Redesigning a nanobody's contacts with a Hymenobacter STAS/SEC14 domain protein

The target is a STAS/SEC14 domain-containing protein from Hymenobacter, and the sequence shown may be one domain of it. The binder is a nanobody. Residues are numbered sequentially along each chain as shown.

Target sequence: MPTFRKLVDTPSLTVSYDGPNNWLYVEWKGEHDETSVFAGFELIVRCLQAWECKKILNDSSQVTSSWETAAQWLGHDFFKCIAQKGVRYVAWIYSPQWSDRHAIDASLQFVTNPIVIMFEELATAYAWLKQSQ

Starting nanobody: QVQLVESGGGLVQAGGSLRLSCAASGYTVSDYNHGWFRQAPGKEREGVAAMLADGITILYADSVKGRFTISRDKGKNTVYLQMDSLKPEDTATYYCAAKSPSSKNVNYPHWGQGTQVTVSS

Co-folded model of the target and the binder:
């Protein structure tokens, strides 16, 4: 039985529902800017409306561009919105291309909900998210 | 053990100023990121200002830009929030928070008990 049911499948973004874990797996791919990140976030919010999930596995490991242009928007809107949709835990996997993560970290300083943990590898992020309560 | 104690809150008229202090112990303020957050009754806690450990990277919420200034004093191991041109909508309990920059946790784990700021119209 497939672990994931693809809800969104574009060249730049995949959102899958993981039935056994009852979470969304979000995979960002390629180059992104503020516009594409905003569009991806709207798709994630729609998925959360249909699939009540407390957990998101947010995978940026295949992103090839800087995330700096989107970073401020994330700190003000994105995490607040998904928390209001019931998300309590986010495991976020860095891109290897983000050698200086300063701008991303700075943008996240105002996040109070959900609980967000940053990871360098999918396996570690997956294990943490599965155990989160 | 990391501990934070806020002070400097009070009642002030609209247009007035206050300076909040966050006395830190158990760590050196220049080694941690700091944030000021606020929470009005019935509302969610929101970020107001933050300063990363480098002392150069500073963020403000749009609603307070140009009116509020975050700073720190290493000698007193204290973080400050200077609040000028205060408005009634700034009325809230203000919290200081601290986090090691090496933490994988995006959320701040260390918080003070808060200090009340009330701005009368």
């Amino acid at each position: 039985m497939p672990t994931f049911r693809k809800l969104v499948d574009t060249p730049s973004l995949t959102v899958s529902y993981d039935g056994p874990n009852n979470w969304l797996y979000v995979e960002w791919k390629g180059e992104h800017d503020e516009t594409s990140v905003f569009a991806g976030f709207e798709l994630i919010v729609r998925c959360l409306q249909a699939w009540e999930c407390k957990k998101i596995l947010n995978d940026s490991s295949q992103v090839t561009s800087s995330w700096e242009t989107a970073a401020q928007w994330l700190g003000h809107d994105f995490f607040k919105c998904i928390a209001q949709k019931g998300v309590r835990y986010v495991a976020w996997i860095y891109s290897p291309q983000w050698s200086d993560r300063h701008a991303i970290d700075a943008s996240l300083q105002f996040v109070t909900n959900p609980i967000v943990i940053m990871f360098e590898e999918l396996a570690t992020a997956y294990a943490w998210l599965k155990q989160s309560q | 053990q990391v501990q934070l104690v806020e002070s400097g809150g009070g009642l002030v008229q609209a247009g007035g100023s206050l300076r909040l202090s966050c006395a830190a112990s158990g760590y050196t303020v220049s080694d941690y990121n700091h944030g000021w957050f606020r929470q009005a009754p019935g509302k969610e806690r929101e970020g107001v200002a933050a300063m990363l450990a480098d002392g150069i990277t500073i963020l403000y919420a749009d609603s307070v830009k140009g009116r509020f200034t975050i700073s720190r004093d290493k000698g007193k191991n204290t973080v400050y929030l200077q609040m000028d041109s205060l408005k009634p909508e700034d009325t809230a309990t203000y919290y200081c928070a601290a986090k090691s920059p090496s933490s994988k946790n995006v959320n701040y784990p260390h918080w003070g008990q808060g200090t009340q700021v009330t701005v009368s119209s």

The structures here are computed models, and each verdict on binding comes from those models and the scoring of their interfaces, not from a measurement.

Which direction does the predicted affinity for the target move with Asn107→Met?

Result: Downward, by a wide margin in the predictions. Asn107 sits in CDR3, where its side chain hydrogen-bonds to the backbone of the target's Thr112, Pro114 and Val116 and also packs against Ile115. With Met107 the model settles on no reliable placement, so no new contacts can be read. A likely reason is that methionine's side chain cannot replace the hydrogen bonds of asparagine's amide. Asn107 stays in the working design.

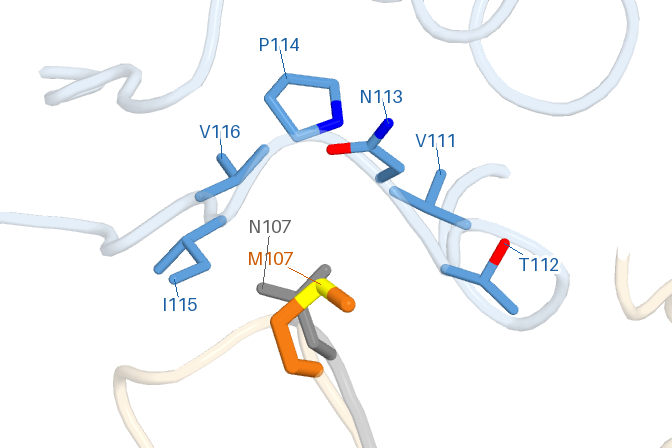
Close-up of Asn107→Met, with the old side chain in gray, the new one in orange and target residues Val111 to Val116 in blue. The close-ups each come from a single predicted structure, whose polar contacts are dashed; only those that persist from model to model count as bonds in the text.

What consequence does Tyr108→Pro have for the predicted binding of the binder to the target?

Result: Binding is predicted to become much weaker. Tyr108, the next residue along CDR3, hydrogen-bonds to the target's Gln109 and packs against it. Pro108 only brushes Val111. Elsewhere the binder's Asp54 now packs on His102, Lys99 forms a salt bridge with Asp105, and Trp111 packs on Thr112, yet these gains do not rescue the design. Proline has neither an aromatic ring nor a hydroxyl, which probably explains the lost partnership with Gln109. The working design keeps Tyr108.

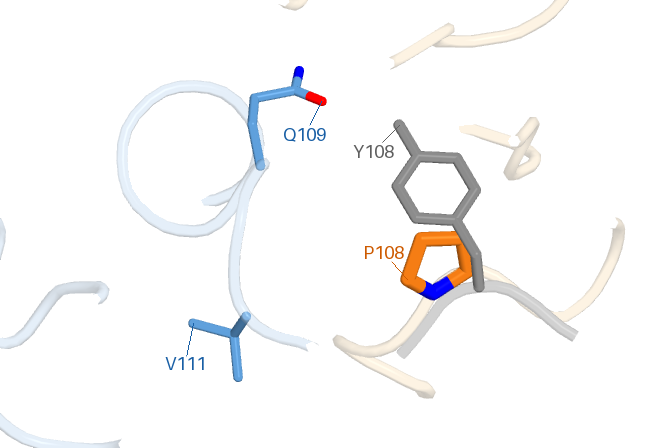
Close-up of Tyr108→Pro, with target residues Gln109 and Val111.

How does Leu52→Ile + Tyr108→Thr look for predicted binding?

Result: Poor; binding is predicted to deteriorate badly. Leu52, in CDR2, packs on the target's His102, Ala106 and Gln109, while Tyr108 holds Gln109 from CDR3. The model of the double variant is too uncertain to show what replaces either set of contacts. Threonine is smaller than tyrosine and lacks its ring, so lost packing on Gln109 is a plausible factor, but the pair cannot be split into separate effects. Neither change is kept.

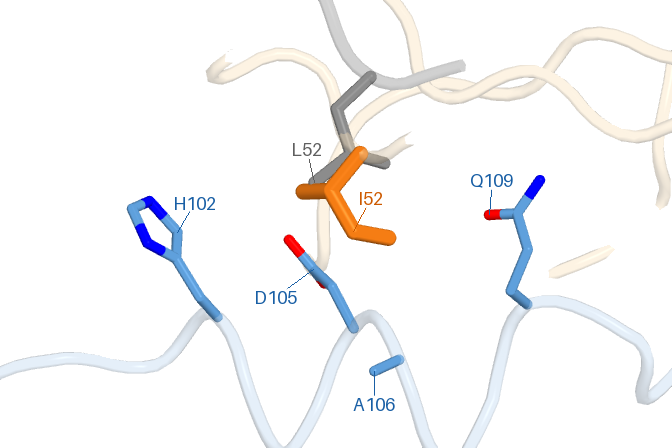
Close-up of Leu52→Ile, with target residues His102, Asp105, Ala106 and Gln109.

Does the Lys99→Asn + Val106→Ile variant hold on to the target more tightly in the predictions?

Result: Seemingly not; its predicted grip loosens, though less drastically than in the designs so far. Both positions are in CDR3. Lys99 makes only slight contact with the target's Gln109, and Asn99 makes no lasting contact at all. Val106 packs on Leu108, Val111, Val116 and Met118; Ile106 keeps all of these but Val111, along with the backbone pairing to Val116. Asn107 also trades its bond to the Thr112 backbone for one to Val111. The larger isoleucine may fit less neatly, but the two changes came together. Both are dropped.

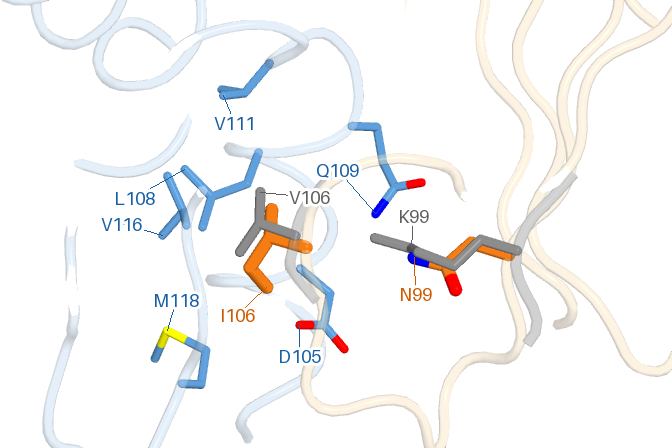
Close-up of Val106→Ile and Lys99→Asn, with target residues Asp105, Leu108, Gln109, Val111, Val116 and Met118.

Is the predicted binding of the binder to the target lower or higher after Leu52→Tyr + Val106→Met?

Result: Lower, and by a large amount in the predictions. Leu52 covers His102, Ala106 and Gln109 of the target, and Val106 fills a greasy patch made by Leu108, Val111, Val116 and Met118. Neither Tyr52 nor Met106 can be placed with any certainty. Both newcomers are bulkier than the residues they replace, so crowding is a reasonable guess, without saying which matters more. Leu52 and Val106 remain.

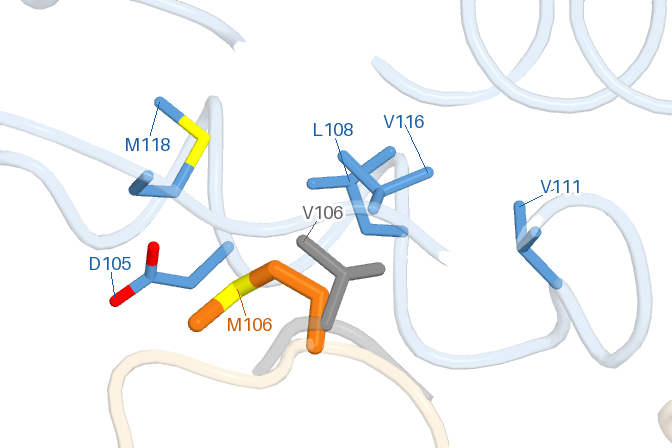
Close-up of Val106→Met, with target residues Asp105, Leu108, Val111, Val116 and Met118.

Which direction does predicted binding move with Thr57→Asn + Asn107→Tyr?

Result: Downward, steeply, according to the predictions. Thr57, in CDR2, hydrogen-bonds to the target's His102, and Asn107 bonds to the backbone of Thr112, Pro114 and Val116. The model gives no dependable view of either replacement. Tyrosine is far larger than asparagine and has no amide, so it probably cannot take over Asn107's role; what Asn57 contributes is unclear. The working design is unchanged.

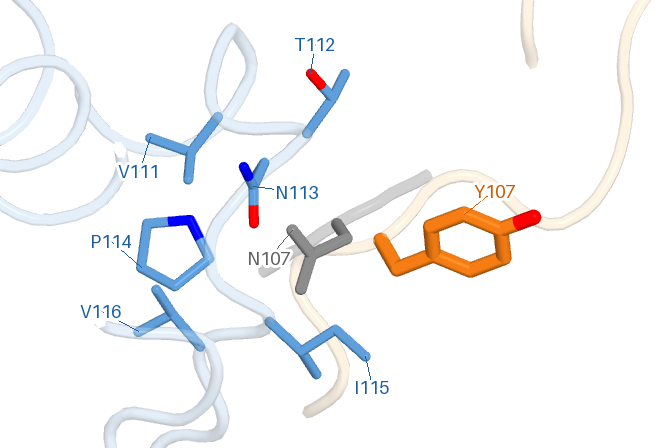
Close-up of Asn107→Tyr, with target residues Val111 to Val116.

Which direction does the predicted affinity for the target move with Ala50→Ile + Tyr108→Thr?

Result: Downward again, and far. Ala50, at the start of CDR2, packs on the target's Gln109 and Phe110, and Tyr108 also engages Gln109. The predicted complex is too unsettled to show where Ile50 and Thr108 end up. Isoleucine is much bulkier than alanine and threonine lacks an aromatic ring, so either change could be at fault. Both are discarded.

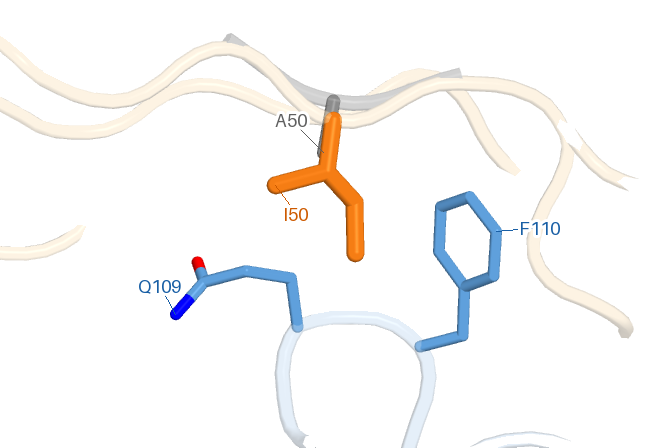
Close-up of Ala50→Ile, the variant laid onto the earlier design's pose, with target residues Gln109 and Phe110.

What consequence does Leu52→Thr + Tyr108→Leu have for the predicted binding of the binder to the target?

Result: Binding is predicted to become much weaker. In the working design Leu52 lies against His102, Ala106 and Gln109 of the target, and Tyr108 both packs on and hydrogen-bonds to Gln109. No trustworthy contacts emerge for Thr52 or Leu108. Leucine cannot form a side-chain hydrogen bond, and threonine offers less greasy surface than leucine, so both sites may suffer. Leu52 and Tyr108 stay.

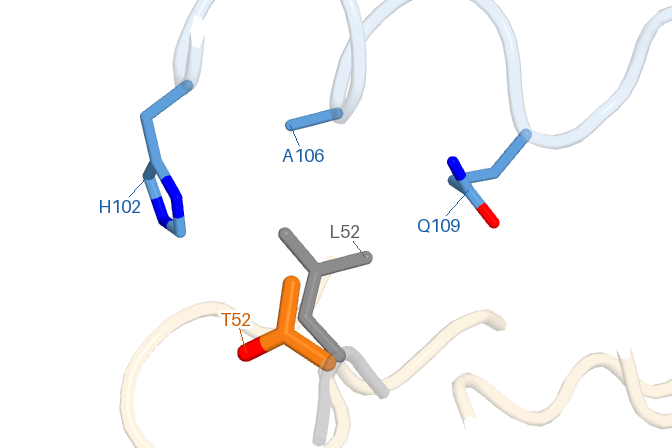
Close-up of Leu52→Thr, the variant laid onto the earlier design's pose, with target residues His102, Ala106 and Gln109.

How does Val106→Gln look for predicted binding?

Result: Poor; binding is predicted to deteriorate severely. Here the model is readable. Gln106 still packs on the target's Leu108, Val116 and Met118 and keeps the backbone pairing with Val116, losing only Val111. Ile106 showed the same contact loss with a milder penalty, so that contact alone is an unlikely explanation. More probably, a polar amide is simply unwelcome among these greasy side chains. Val106 is retained.

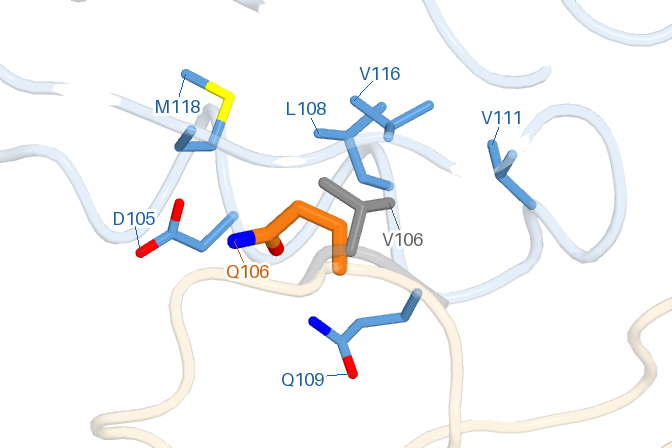
Close-up of Val106→Gln, with target residues Asp105, Leu108, Gln109, Val111, Val116 and Met118.

Does the Leu52→Ile + Leu59→Ile variant hold on to the target more tightly in the predictions?

Result: Seemingly not; its predicted grip loosens. Ile52 packs on the same target residues as Leu52 did: His102, Ala106 and Gln109. Leu59, also in CDR2, packs on Ala106, and Ile59 adds Phe110. On paper nothing is lost, so the contacts do not explain the drop. The working design keeps both leucines.

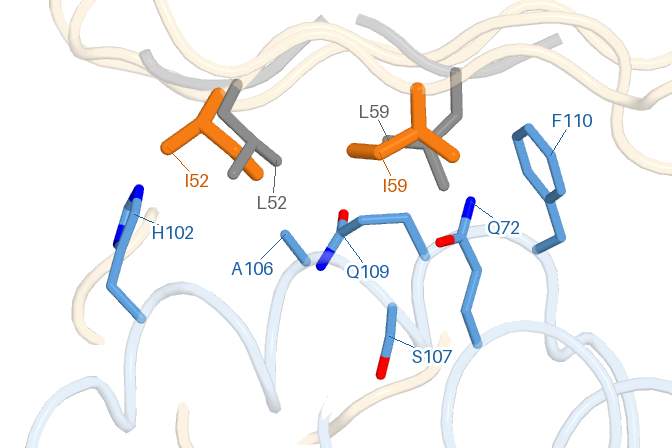
Close-up of Leu52→Ile and Leu59→Ile, with target residues Gln72, His102, Ala106, Ser107, Gln109 and Phe110.

Is the predicted binding of the binder to the target lower or higher after Leu59→Ile?

Result: Higher, by a plain margin in the predictions. Ile59 packs on the target's Ala106, as Leu59 did, and also on Phe110. That extra greasy contact may account for the gain. Since Ile59 does well alone, the loss seen when Ile52 accompanied it points to Ile52 as the harmful partner. Ile59 is carried forward.

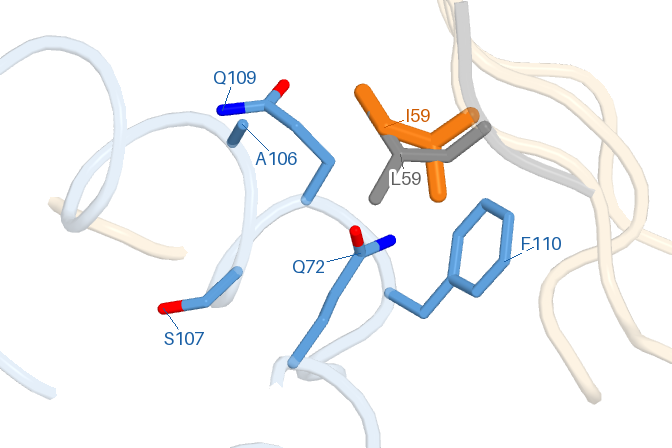
Close-up of Leu59→Ile, with target residues Gln72, Ala106, Ser107, Gln109 and Phe110.

Which direction does predicted binding move with Val106→Ala + Tyr108→Ala?

Result: Downward, by a large step in the predictions. The whole binder shifts on the target. Ala106 merely grazes Trp128, leaving the patch Val106 filled, and Ala108 packs on Ile115 instead of engaging Gln109. Hydrogen bonds from Asp54 and Thr57 to His102 vanish, as does the backbone pairing of Lys104 with Met118. New packing by Asn33, Ala50 and Leu52 does not compensate. Two small alanines probably leave too little side chain to anchor CDR3. Neither is kept.

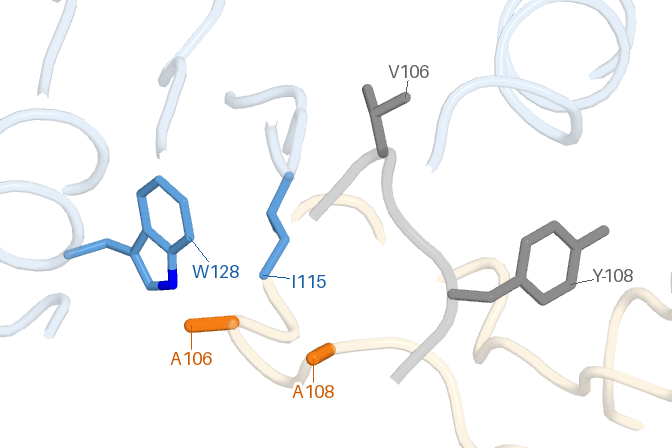
Close-up of Val106→Ala and Tyr108→Ala, the old binder laid onto the new pose, with target residues Ile115 and Trp128.

Which direction does the predicted affinity for the target move with Lys104→Arg?

Result: Nowhere much; it stays about level in the predictions. Lys104, in CDR3, pairs with the target's Met118 backbone to backbone. Arg104 preserves that and adds packing on Met118 and Phe119. The positive charge is also preserved, which fits the small effect, though the extra packing brings no visible benefit. The working design keeps Lys104.

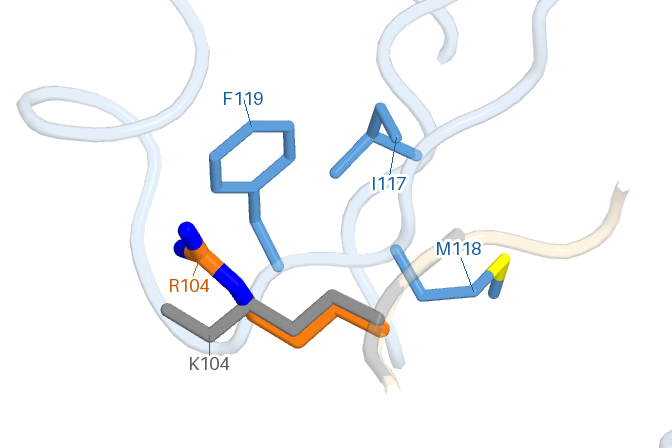
Close-up of Lys104→Arg, with target residues Ile117, Met118 and Phe119.

What consequence does Ala50→Ser + Asp54→Trp have for the predicted binding of the binder to the target?

Result: Binding is predicted to become much weaker. Ser50 packs on the target's Gln109 just as Ala50 did. Asp54, however, hydrogen-bonds to His102, while Trp54 finds no lasting contact, and Thr57 loses its own bond to His102. Ile56 packing on His102 and Ile59 on Gln109 do not offset this. Tryptophan lacks aspartate's charge and acceptor groups, a likely handicap beside His102, though Ser50 cannot be cleared. Both changes are dropped.

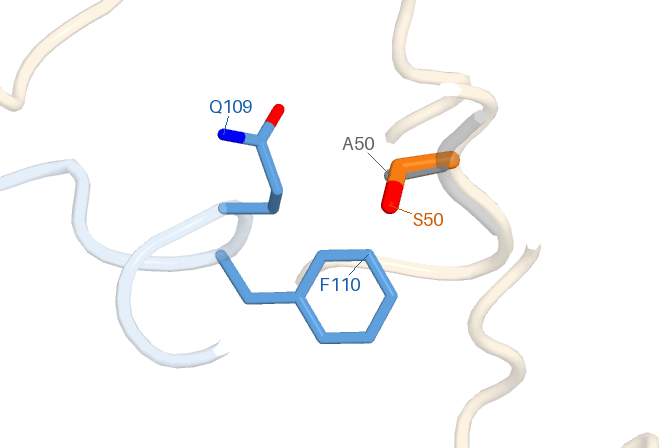
Close-up of Ala50→Ser, with target residues Gln109 and Phe110.

How does Ile59→Leu + Asn107→Gln look for predicted binding?

Result: Poor; binding is predicted to deteriorate sharply. Leu59 restores the starting residue and here packs on the target's Phe110 but not Ala106. Gln107 keeps side-chain bonds to the backbone of Pro114 and Val116 but only packs on Thr112, where Asn107 also bonded. Ala50 gains contact with Phe110. Glutamine carries the same amide on a longer side chain, so length may matter at 107, although the changes are not separated. Ile59 and Asn107 stay.

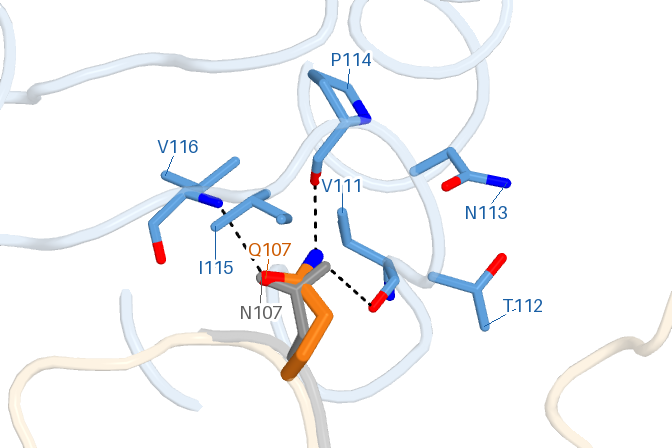
Close-up of Asn107→Gln, with target residues Val111 to Val116.

Does the Val29→Phe + Ile59→Arg variant hold on to the target more tightly in the predictions?

Result: Seemingly yes, by a plain margin. Position 29, in CDR1, has no lasting target contact before or after. Arg59 still packs on the target's Ala106 and Phe110, as Ile59 did, and its side chain adds a hydrogen bond to the Ala106 backbone. That bond may help, but Phe29 could contribute indirectly, so the credit is shared. Both changes are carried forward.

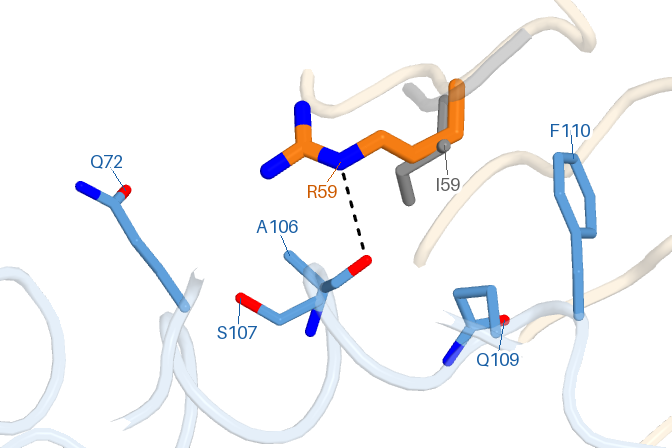
Close-up of Ile59→Arg, with target residues Gln72, Ala106, Ser107, Gln109 and Phe110.

Is the predicted binding of the binder to the target lower or higher after Ser102→Asp + Ser103→Tyr?

Result: Higher, again by a plain margin in the predictions. Neither CDR3 serine has a lasting target contact, and Asp102 makes none either. Tyr103 packs on the target's Arg101 and Asp105, and its backbone hydrogen-bonds to Tyr94. Lys104 also gains packing on Ile117. Tyrosine's larger surface probably helps, but the part played by Asp102 remains open. Both changes join the working design.

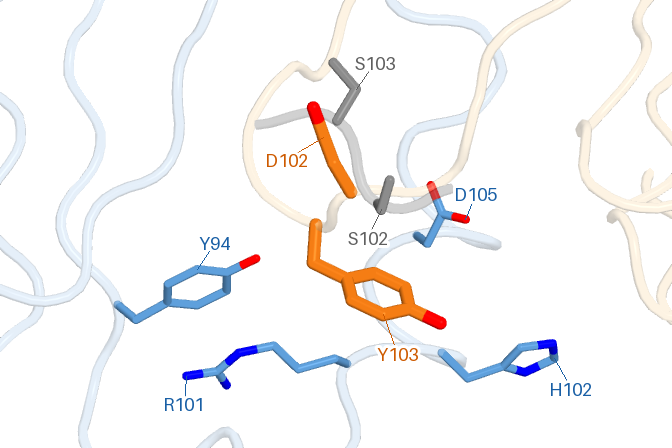
Close-up of Ser103→Tyr and Ser102→Asp, the old binder laid onto the new pose, with target residues Tyr94, Arg101, His102 and Asp105.

This is the best design overall, predicted to bind far better than the start. It carries Val29→Phe, Leu59→Arg, Ser102→Asp and Ser103→Tyr.

Best design: QVQLVESGGGLVQAGGSLRLSCAASGYTFSDYNHGWFRQAPGKEREGVAAMLADGITIRYADSVKGRFTISRDKGKNTVYLQMDSLKPEDTATYYCAAKSPDYKNVNYPHWGQGTQVTVSS

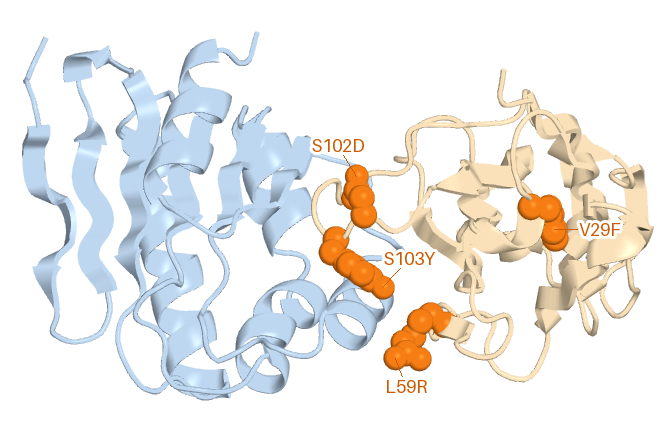
The whole final complex, with the target in pale blue, the binder in pale orange and the side chains that differ from the start as orange spheres.

What does this target want from a binder? The predictions favor a CDR3 that runs along the strand from Ile115 to Phe119. Position 106 should be a compact greasy residue: valine outperforms every design carrying isoleucine, methionine, glutamine or alanine, though only glutamine was tried alone. Position 107 favors asparagine, whose short amide side chain reaches the target's backbone; methionine alone fails, and designs with tyrosine or glutamine fare badly too. Position 108 favors tyrosine, which both packs on and bonds to Gln109; proline alone fails, as do pairs containing threonine, leucine or alanine.

In CDR2, leucine is the safest choice at 52, and even isoleucine appears costly. Small alanine at 50 and polar Asp54 and Thr57 near His102 are worth keeping, though their replacements were tested only in pairs. Position 59 has room to improve: isoleucine helps alone, and arginine does so alongside Phe29. At 104, lysine and arginine look interchangeable. A tyrosine at 103 can extend the contact to Arg101 and Asp105, with Asp102 as an untested partner in that gain. Above all, the predictions advise against putting polar groups into the greasy patch at 106 or giving up the side-chain hydrogen bonds at 107.